# Reading an antibody interface on a mycobacterial DUF1876 protein

The surface this antibody covers is mostly a sheet of strands with loops at its edges. Acidic side chains are scattered across it, among valines and glycines that leave room for a binder to lie close. It belongs to a DUF1876 domain-containing protein from Mycobacterium, and the binder is an antibody Fv.

Target sequence: MTTIPDNIAPVHAPPDAIEVHDWVPRGEGLAVRVFDGTVREAAGFTIQVGGVQHENGTCRRWVGIEAAGRTVGATMEPESIRQLSAALSAAADEIEARR

Starting antibody: VH: QVQLVESGGGVVQPGRSLRLSCAASGFISIFNNMHWVRQAPGKGLEWVAVIYLFYGLSYYADSVKGRFTISRDNSKNTLYLQMNSLRAEDTAVYYCAREGRTKTTRRLGLDIWGQGTMVTVSS VL: DIQMTQSPSTLSASVGDRVTITCRASQSVSSYLAWYQQKPGKAPKLLIYKASSLQSGVPLRFSGSGSGTEFTLTISSLQPDDFATYYCQQLYSGNTFGQGTKVEIK

Folding the sequences together gives this model.
Amino acid sequence: MTTIPDNIAPVHAPPDAIEVHDWVPRGEGLAVRVFDGTVREAAGFTIQVGGVQHENGTCRRWVGIEAAGRTVGATMEPESIRQLSAALSAAADEIEARR
Amino acid sequence: QVQLVESGGGVVQPGRSLRLSCAASGFISIFNNMHWVRQAPGKGLEWVAVIYLFYGLSYYADSVKGRFTISRDNSKNTLYLQMNSLRAEDTAVYYCAREGRTKTTRRLGLDIWGQGTMVTVSS
Amino acid sequence: DIQMTQSPSTLSASVGDRVTITCRASQSVSSYLAWYQQKPGKAPKLLIYKASSLQSGVPLRFSGSGSGTEFTLTISSLQPDDFATYYCQQLYSGNTFGQGTKVEIK
Repeated sequence: MTTIPDNIAPVHAPPDAIEVHDWVPRGEGLAVRVFDGTVREAAGFTIQVGGVQHENGTCRRWVGIEAAGRTVGATMEPESIRQLSAALSAAADEIEARR
Repeated sequence: QVQLVESGGGVVQPGRSLRLSCAASGFISIFNNMHWVRQAPGKGLEWVAVIYLFYGLSYYADSVKGRFTISRDNSKNTLYLQMNSLRAEDTAVYYCAREGRTKTTRRLGLDIWGQGTMVTVSS
Repeated sequence: DIQMTQSPSTLSASVGDRVTITCRASQSVSSYLAWYQQKPGKAPKLLIYKASSLQSGVPLRFSGSGSGTEFTLTISSLQPDDFATYYCQQLYSGNTFGQGTKVEIK
């Protein structure tokens, strides 16, 4: 593991981070660190928010989804997540219409 | 009920390469971090590498940086350690291990270990 | 890198003794410290995580304490199954192990 360069101001953890990991130098690019966000469980699915923070403070976030001992979605962006949610809701409506 | 089994160890000459495998006989979440740890004969434990599966990031001990690569084959539930430019000081039993976690807490130590595979680097 | 130093390197003890092993970090590791037990020819076994939490299935005679730079593993009453080598590991910055403490029968 390498340390943060001496002359970089402290970077606050992302406000939604539950846990933050060590900085990783990226050659001549900005250093990054991973952080874990919330975990949700529903209907046998585990839904994890996580991301990376750059040393300039900016973040990128993703969702991972696992079910029944398998990864069913990795690095999902909000648009993909919303598309999945809409499809699941529509399927539920279709079934309920037959009750 | 996860078990880890290492393979691929053997006797090789300095400068050669080996690839170690760690097969899991159960589900390893992409949210668990996976490690390689080695132990030279009669010596203590030395951390080698970690892969953060979800984030796609890997970190290495300084002693192996640039020579070793940790990776995972998603289709086979298998972790690898590619070891290039082997040196006599790389002689050790190599363990793969899972880093424990709960829903809200990480870095809980290495809660599942394989039984190890021996790598001997000698002339 | 954070260096982890265990003391003593070797410890002789009898069944029933209270055993204490110390691990010191070269800089603060907060509470990100784990303890392992290893017997000859076997993989290590996690005993304590996050400095003081007992791993499932580990006997209650094992306990951990400390934070920051100084940590202790205690075996309240040594049993025959406890003769082994013990390692600490920091997981705060890097993943460094201590050099080990061998606990031998007196």

All structures and binding effects here are computational predictions, with no experimental measurements behind them. Numbering runs sequentially along each chain. Antibody residues are marked heavy-chain or light-chain, and unmarked residues are the target's. Each mutant is made from, and compared with, the best design so far.

## Heavy-chain Y52V

Can valine replace this CDR-H2 tyrosine?

Result: The mutant is a poorer predicted binder. The tyrosine rests against H21 and V34, whereas the valine mutant yields no reliable pose. A short branch probably cannot span the same surface, and the tyrosine stays.

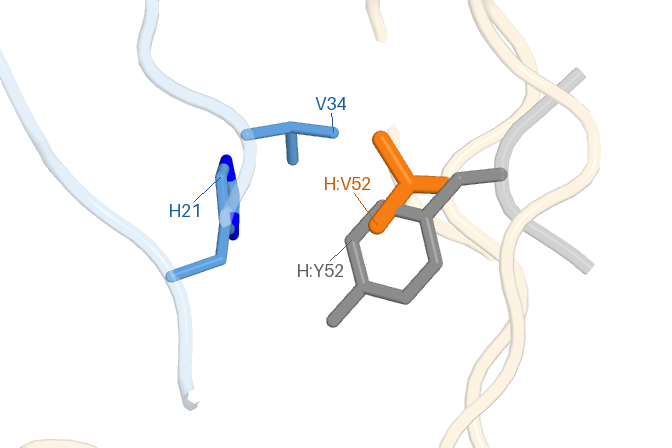
Heavy-chain Y52V near H21 and V34, with the old side chain gray, the new one orange and target residues blue. These views use one predicted model apiece and draw its polar contacts as dashes; the description keeps to bonds found in a majority of the models.

## Heavy-chain F31E

What happens when a CDR-H1 ring becomes an acid?

Result: This is a poorer predicted binder. Phenylalanine covers Q48, G64 and E66; with glutamate, the complex cannot be placed with confidence. Losing the ring and bringing negative charge near E66 may both hurt.

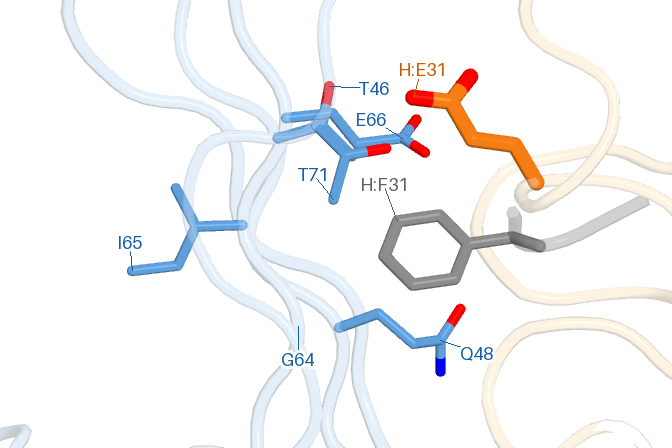
Heavy-chain F31E, laid onto the earlier design's pose, near Q48, G64 and E66.

## Heavy-chain Y59N

How does a small amide fare in place of another CDR-H2 tyrosine?

Result: It gives a better predicted binder and is carried forward. Asparagine keeps the contact with V24 but gives up a hydrogen bond to the D22 backbone, while heavy-chain R107 loses one to H21. These contacts do not explain the gain.

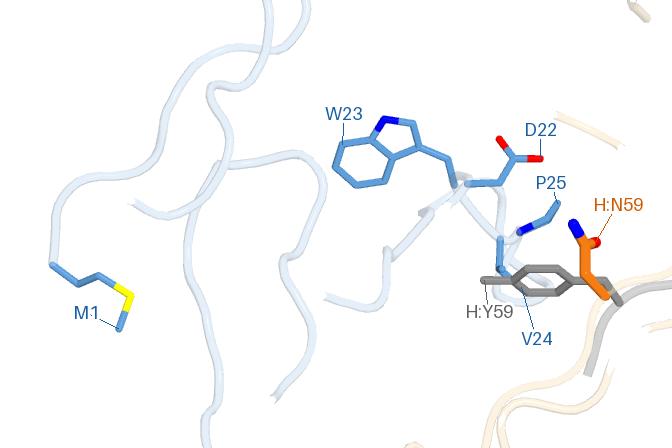
Heavy-chain Y59N near D22, W23 and V24.

## Light-chain G94Y

What does a large ring do at this CDR-L3 glycine?

Result: The mutant is a comparable predicted binder and is not kept. The glycine's backbone hydrogen bond to D22 gives way to glancing contacts with D22, W23 and P25. Heavy-chain Y55 also picks up F35, so the changes may offset each other.

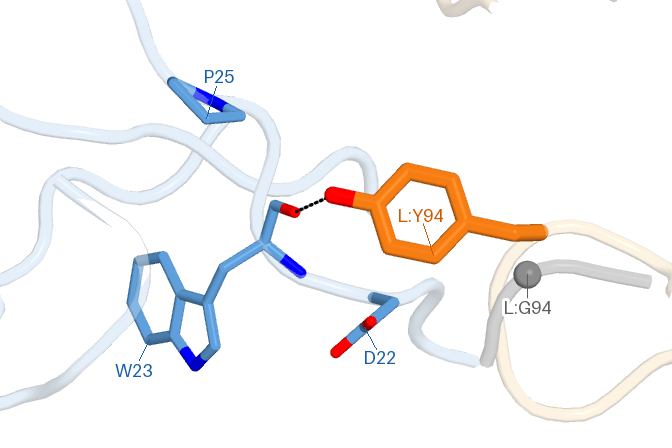
Light-chain G94Y near D22, W23 and P25.

## Heavy-chain Y55R

Does arginine suit this position in CDR-H2?

Result: A poorer predicted binder emerges. Tyrosine lies across V34, G50, G51 and W62, hydrogen bonding to D36 and the F35 backbone. Of these, arginine retains only W62, and it brings its charge close to R60. Lost packing and repulsion are plausible causes, and CDR-H1 also loses hydrogen bonds to E66.

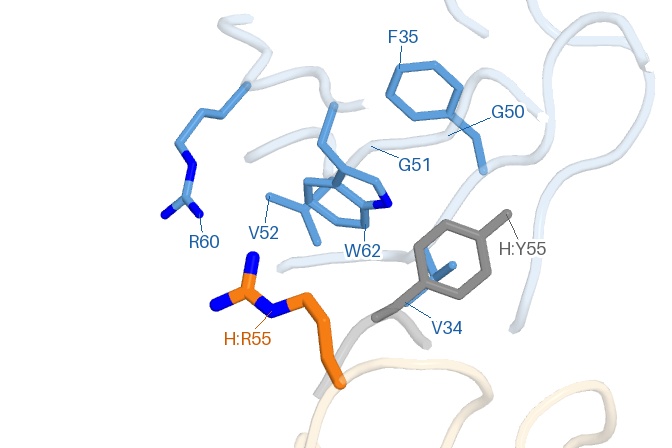
Heavy-chain Y55R near V34, G51, R60 and W62.

## Heavy-chain F54Q

And if the neighboring phenylalanine becomes glutamine?

Result: The mutant is a far better predicted binder and becomes the best design so far. The ring lay on W62, V63 and G64; glutamine instead sits against A74 and hydrogen bonds to its backbone. Heavy-chain I30 gains A74 too, and heavy-chain Y52 gains V24. Heavy-chain Y55 trades its bonds to F35 and D36 for one to the G51 backbone. An amide suits exposed backbone, and it seems to let the surrounding loops settle differently.

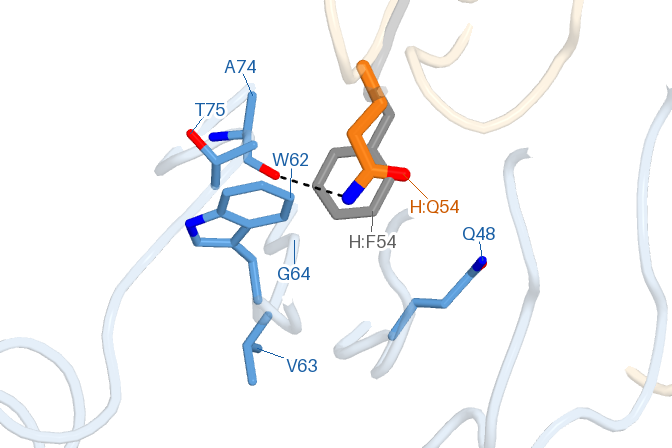
Heavy-chain F54Q near W62, G64 and A74.

## Heavy-chain R107P

What follows from putting proline into CDR-H3?

Result: This mutant is a poorer predicted binder. Arginine lies against E19 and H21, hydrogen bonding to H21 and the V20 backbone. Proline has no donor to offer and makes no lasting contact. Heavy-chain R106 also loses its salt bridge to D36, suggesting a wider disturbance of the loop.

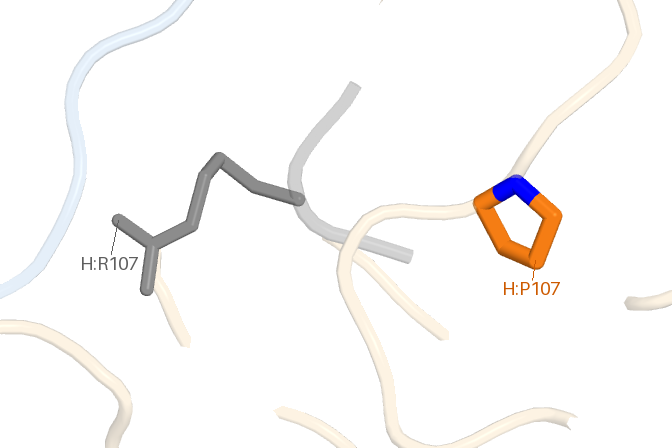
Heavy-chain R107P, with the old binder laid onto the new pose and no target residue close enough to draw.

## Heavy-chain F27T

How much does ring size matter at the start of CDR-H1?

Result: Threonine makes an equally good predicted binder, or nearly so, and is not adopted. Phenylalanine touches E66, G69 and R70, while threonine reaches only G69. Salt bridges from CDR-H3 to D36 and E41 also disappear, so visible contacts evidently differ in importance.

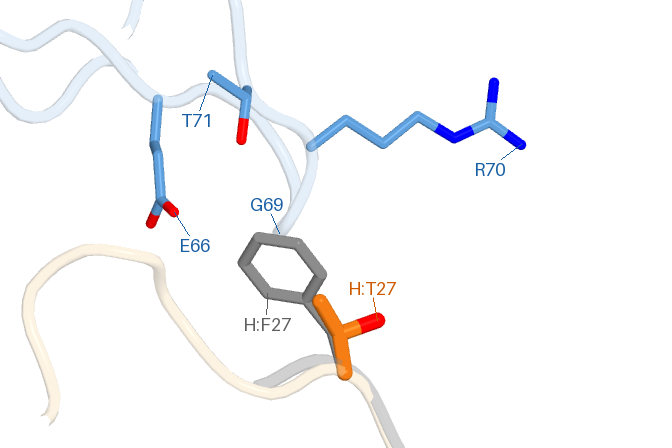
Heavy-chain F27T near E66, G69 and R70.

## Heavy-chain F31Y

What difference does a single hydroxyl make?

Result: It makes a poorer predicted binder. Tyrosine keeps Q48, G64 and E66 and adds a hydrogen bond to the G64 backbone, but loses the phenylalanine's contact with T46. Burying the hydroxyl may cost more than that bond repays.

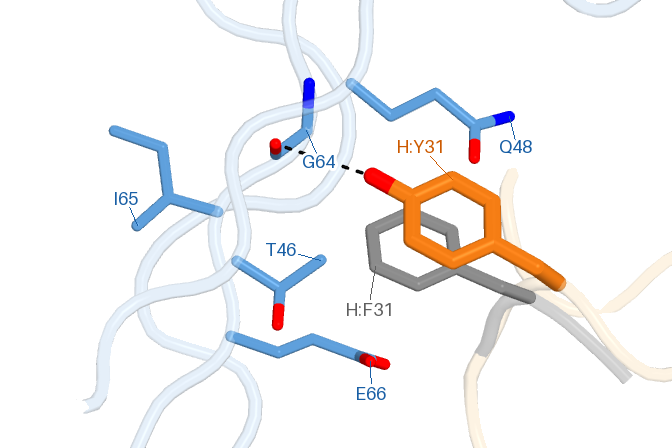
Heavy-chain F31Y near T46, Q48, G64 and E66.

## Heavy-chain Y55H and K103R

How do a smaller ring in CDR-H2 and a different base in CDR-H3 combine?

Result: Together they give a far poorer predicted binder. Histidine touches V52 and W62 but surrenders V34, T75 and G51, including the backbone hydrogen bond. Arginine preserves lysine's salt bridge to E41, though not its packing. The histidine is the likelier culprit, but the pair cannot be separated.

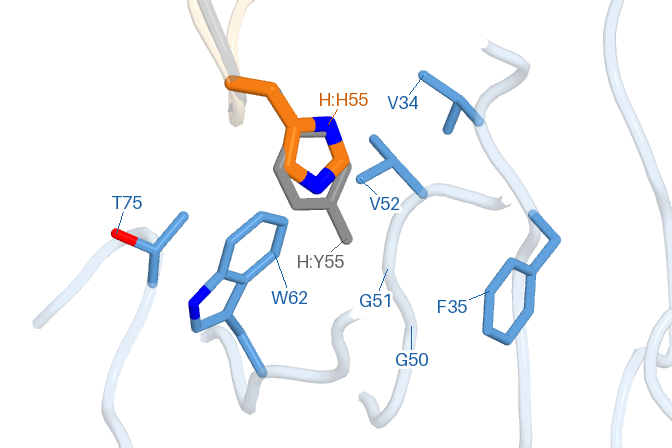
Heavy-chain Y55H near V34, G51, V52, W62 and T75.

## Heavy-chain N33Q and K103N

What about a longer amide in CDR-H1 with a neutral one in CDR-H3?

Result: The pair is a better predicted binder, and both mutations are carried forward. Heavy-chain Q33 only brushes H21, where asparagine made a hydrogen bond. Heavy-chain N103 replaces the E41 salt bridge with a hydrogen bond and settles against V39. Neither mutation can be credited alone, but that salt bridge appears dispensable.

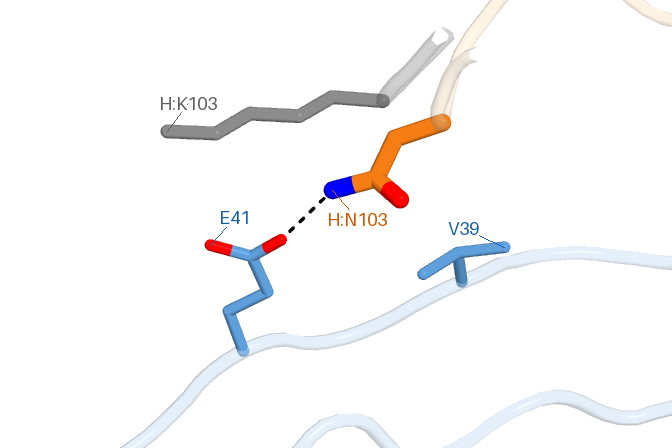
Heavy-chain K103N near V39 and E41.

## Heavy-chain F31D and N59S

Can aspartate in CDR-H1 work alongside serine in CDR-H2?

Result: This is a far poorer predicted binder, with no dependable pose. Beforehand, phenylalanine covers Q48, G64 and E66, while asparagine touches V24 and by now hydrogen bonds to the W23 backbone. The outcome echoes heavy-chain F31E, although the serine may contribute.

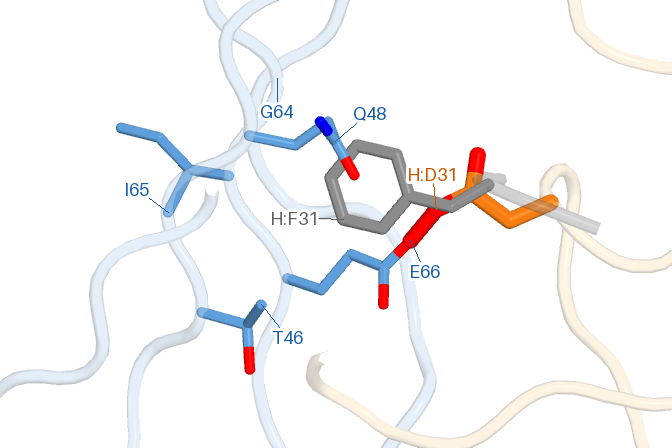
Heavy-chain F31D near Q48, G64 and E66.

## Heavy-chain I30S and light-chain S93A

What comes of trimming side chains in both CDR-H1 and CDR-L3?

Result: The mutant is a similar predicted binder, so neither mutation stays. Heavy-chain S30 keeps the backbone bond to E66 and adds a side-chain bond, perhaps compensating for isoleucine's packing on E66, T71 and A74. The light-chain position grazes D22 either way.

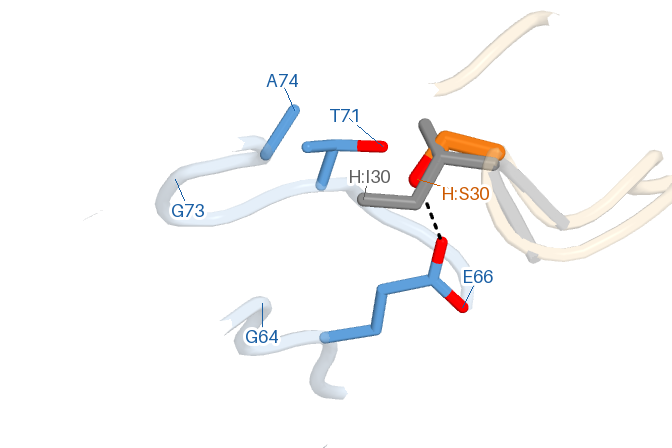
Heavy-chain I30S near E66, T71 and A74.

## Light-chain Y92R

Does a positive charge in CDR-L3 change anything?

Result: The mutant is neither a better nor a poorer predicted binder. Like tyrosine, arginine merely skims D22, and no salt bridge forms. Tyrosine stays.

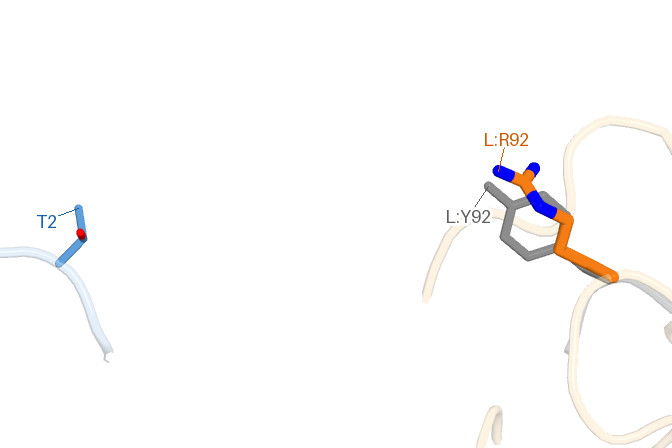
Light-chain Y92R near T2.

## Heavy-chain I30L and F31K

How do leucine and lysine fare side by side in CDR-H1?

Result: They make a poorer predicted binder. Leucine retains T71 but loses A74 and E66, including the backbone hydrogen bond. Lysine hydrogen bonds to Q48 and touches E66, yet leaves the G64 patch that the ring covered. Heavy-chain R101 gains a salt bridge to E66, apparently too little compensation. Either mutation could be responsible.

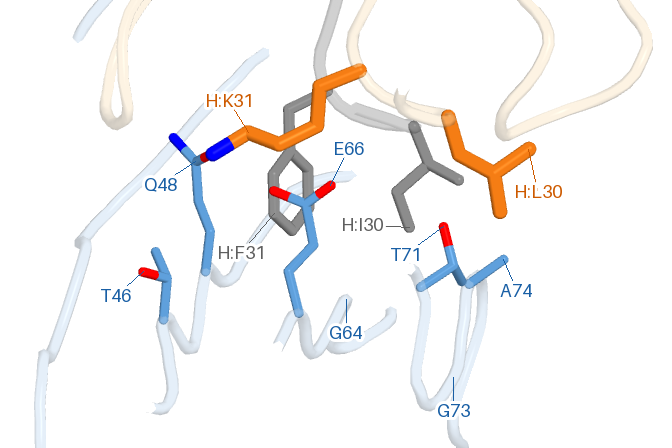
Heavy-chain I30L and F31K near Q48, G64, E66, T71 and A74.

## Light-chain Y92F

Does this CDR-L3 tyrosine's hydroxyl matter?

Result: Without it, the antibody is much the same as a predicted binder. Both rings make only passing contact with D22, which suggests the hydroxyl has little to do. The mutation is set aside.

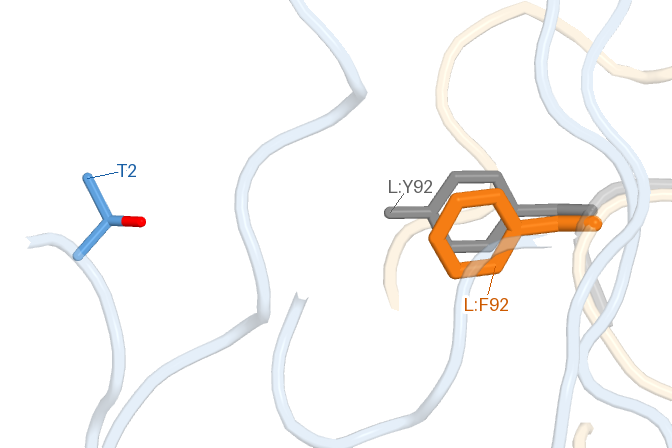
Light-chain Y92F near T2.

## Light-chain Y92L

And what about the ring itself?

Result: Leucine gives a comparable predicted binder and is not kept. It too only grazes D22. Elsewhere, heavy-chain L57 gains R26 and heavy-chain R106 loses its bond to Q48. Light-chain position 92 seems too peripheral for these chemistries to matter.

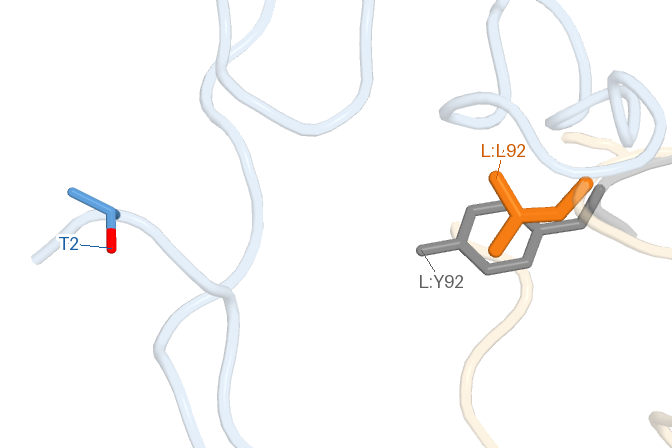
Light-chain Y92L near T2.

## The final design

The best design overall carries heavy-chain N33Q, F54Q, Y59N and K103N. It is a far better predicted binder than the starting antibody, and its interface is modelled with confidence.

Final antibody: VH: QVQLVESGGGVVQPGRSLRLSCAASGFISIFNQMHWVRQAPGKGLEWVAVIYLQYGLSNYADSVKGRFTISRDNSKNTLYLQMNSLRAEDTAVYYCAREGRTNTTRRLGLDIWGQGTMVTVSS VL: DIQMTQSPSTLSASVGDRVTITCRASQSVSSYLAWYQQKPGKAPKLLIYKASSLQSGVPLRFSGSGSGTEFTLTISSLQPDDFATYYCQQLYSGNTFGQGTKVEIK

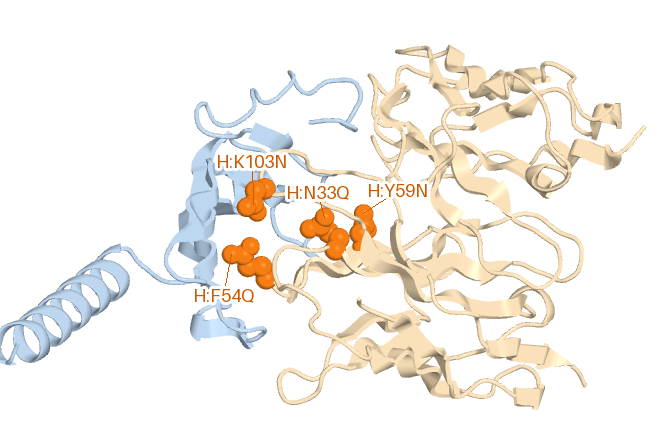
The final complex, with the target pale blue, the binder pale orange and side chains that differ from the start as orange spheres.

## What this target wants

The predictions favor aromatic rings on the strands: heavy-chain F31 over Q48, G64 and E66, heavy-chain Y52 against H21, V24 and V34, and heavy-chain Y55 across V34, G51 and W62. Glycines leave the sheet open, which probably suits flat side chains.

At the bordering loops, they favor amides that can pair with backbone: heavy-chain Q54 at A74 and heavy-chain N59 at W23. Heavy-chain R107 supplies hydrogen bonds to V20 and H21, while heavy-chain R106 meets D36. Near E41, neutral heavy-chain N103 serves, at least alongside heavy-chain Q33. Heavy-chain position 27 and light-chain positions 92 to 94 tolerate the changes tried.

The predictions argue against charge or an added hydroxyl at heavy-chain 31, a small side chain at heavy-chain 52, arginine near R60 at heavy-chain 55, and proline at heavy-chain 107. Despite the target's many acids, they favor well-placed rings and hydrogen bonds over simply adding positive charge.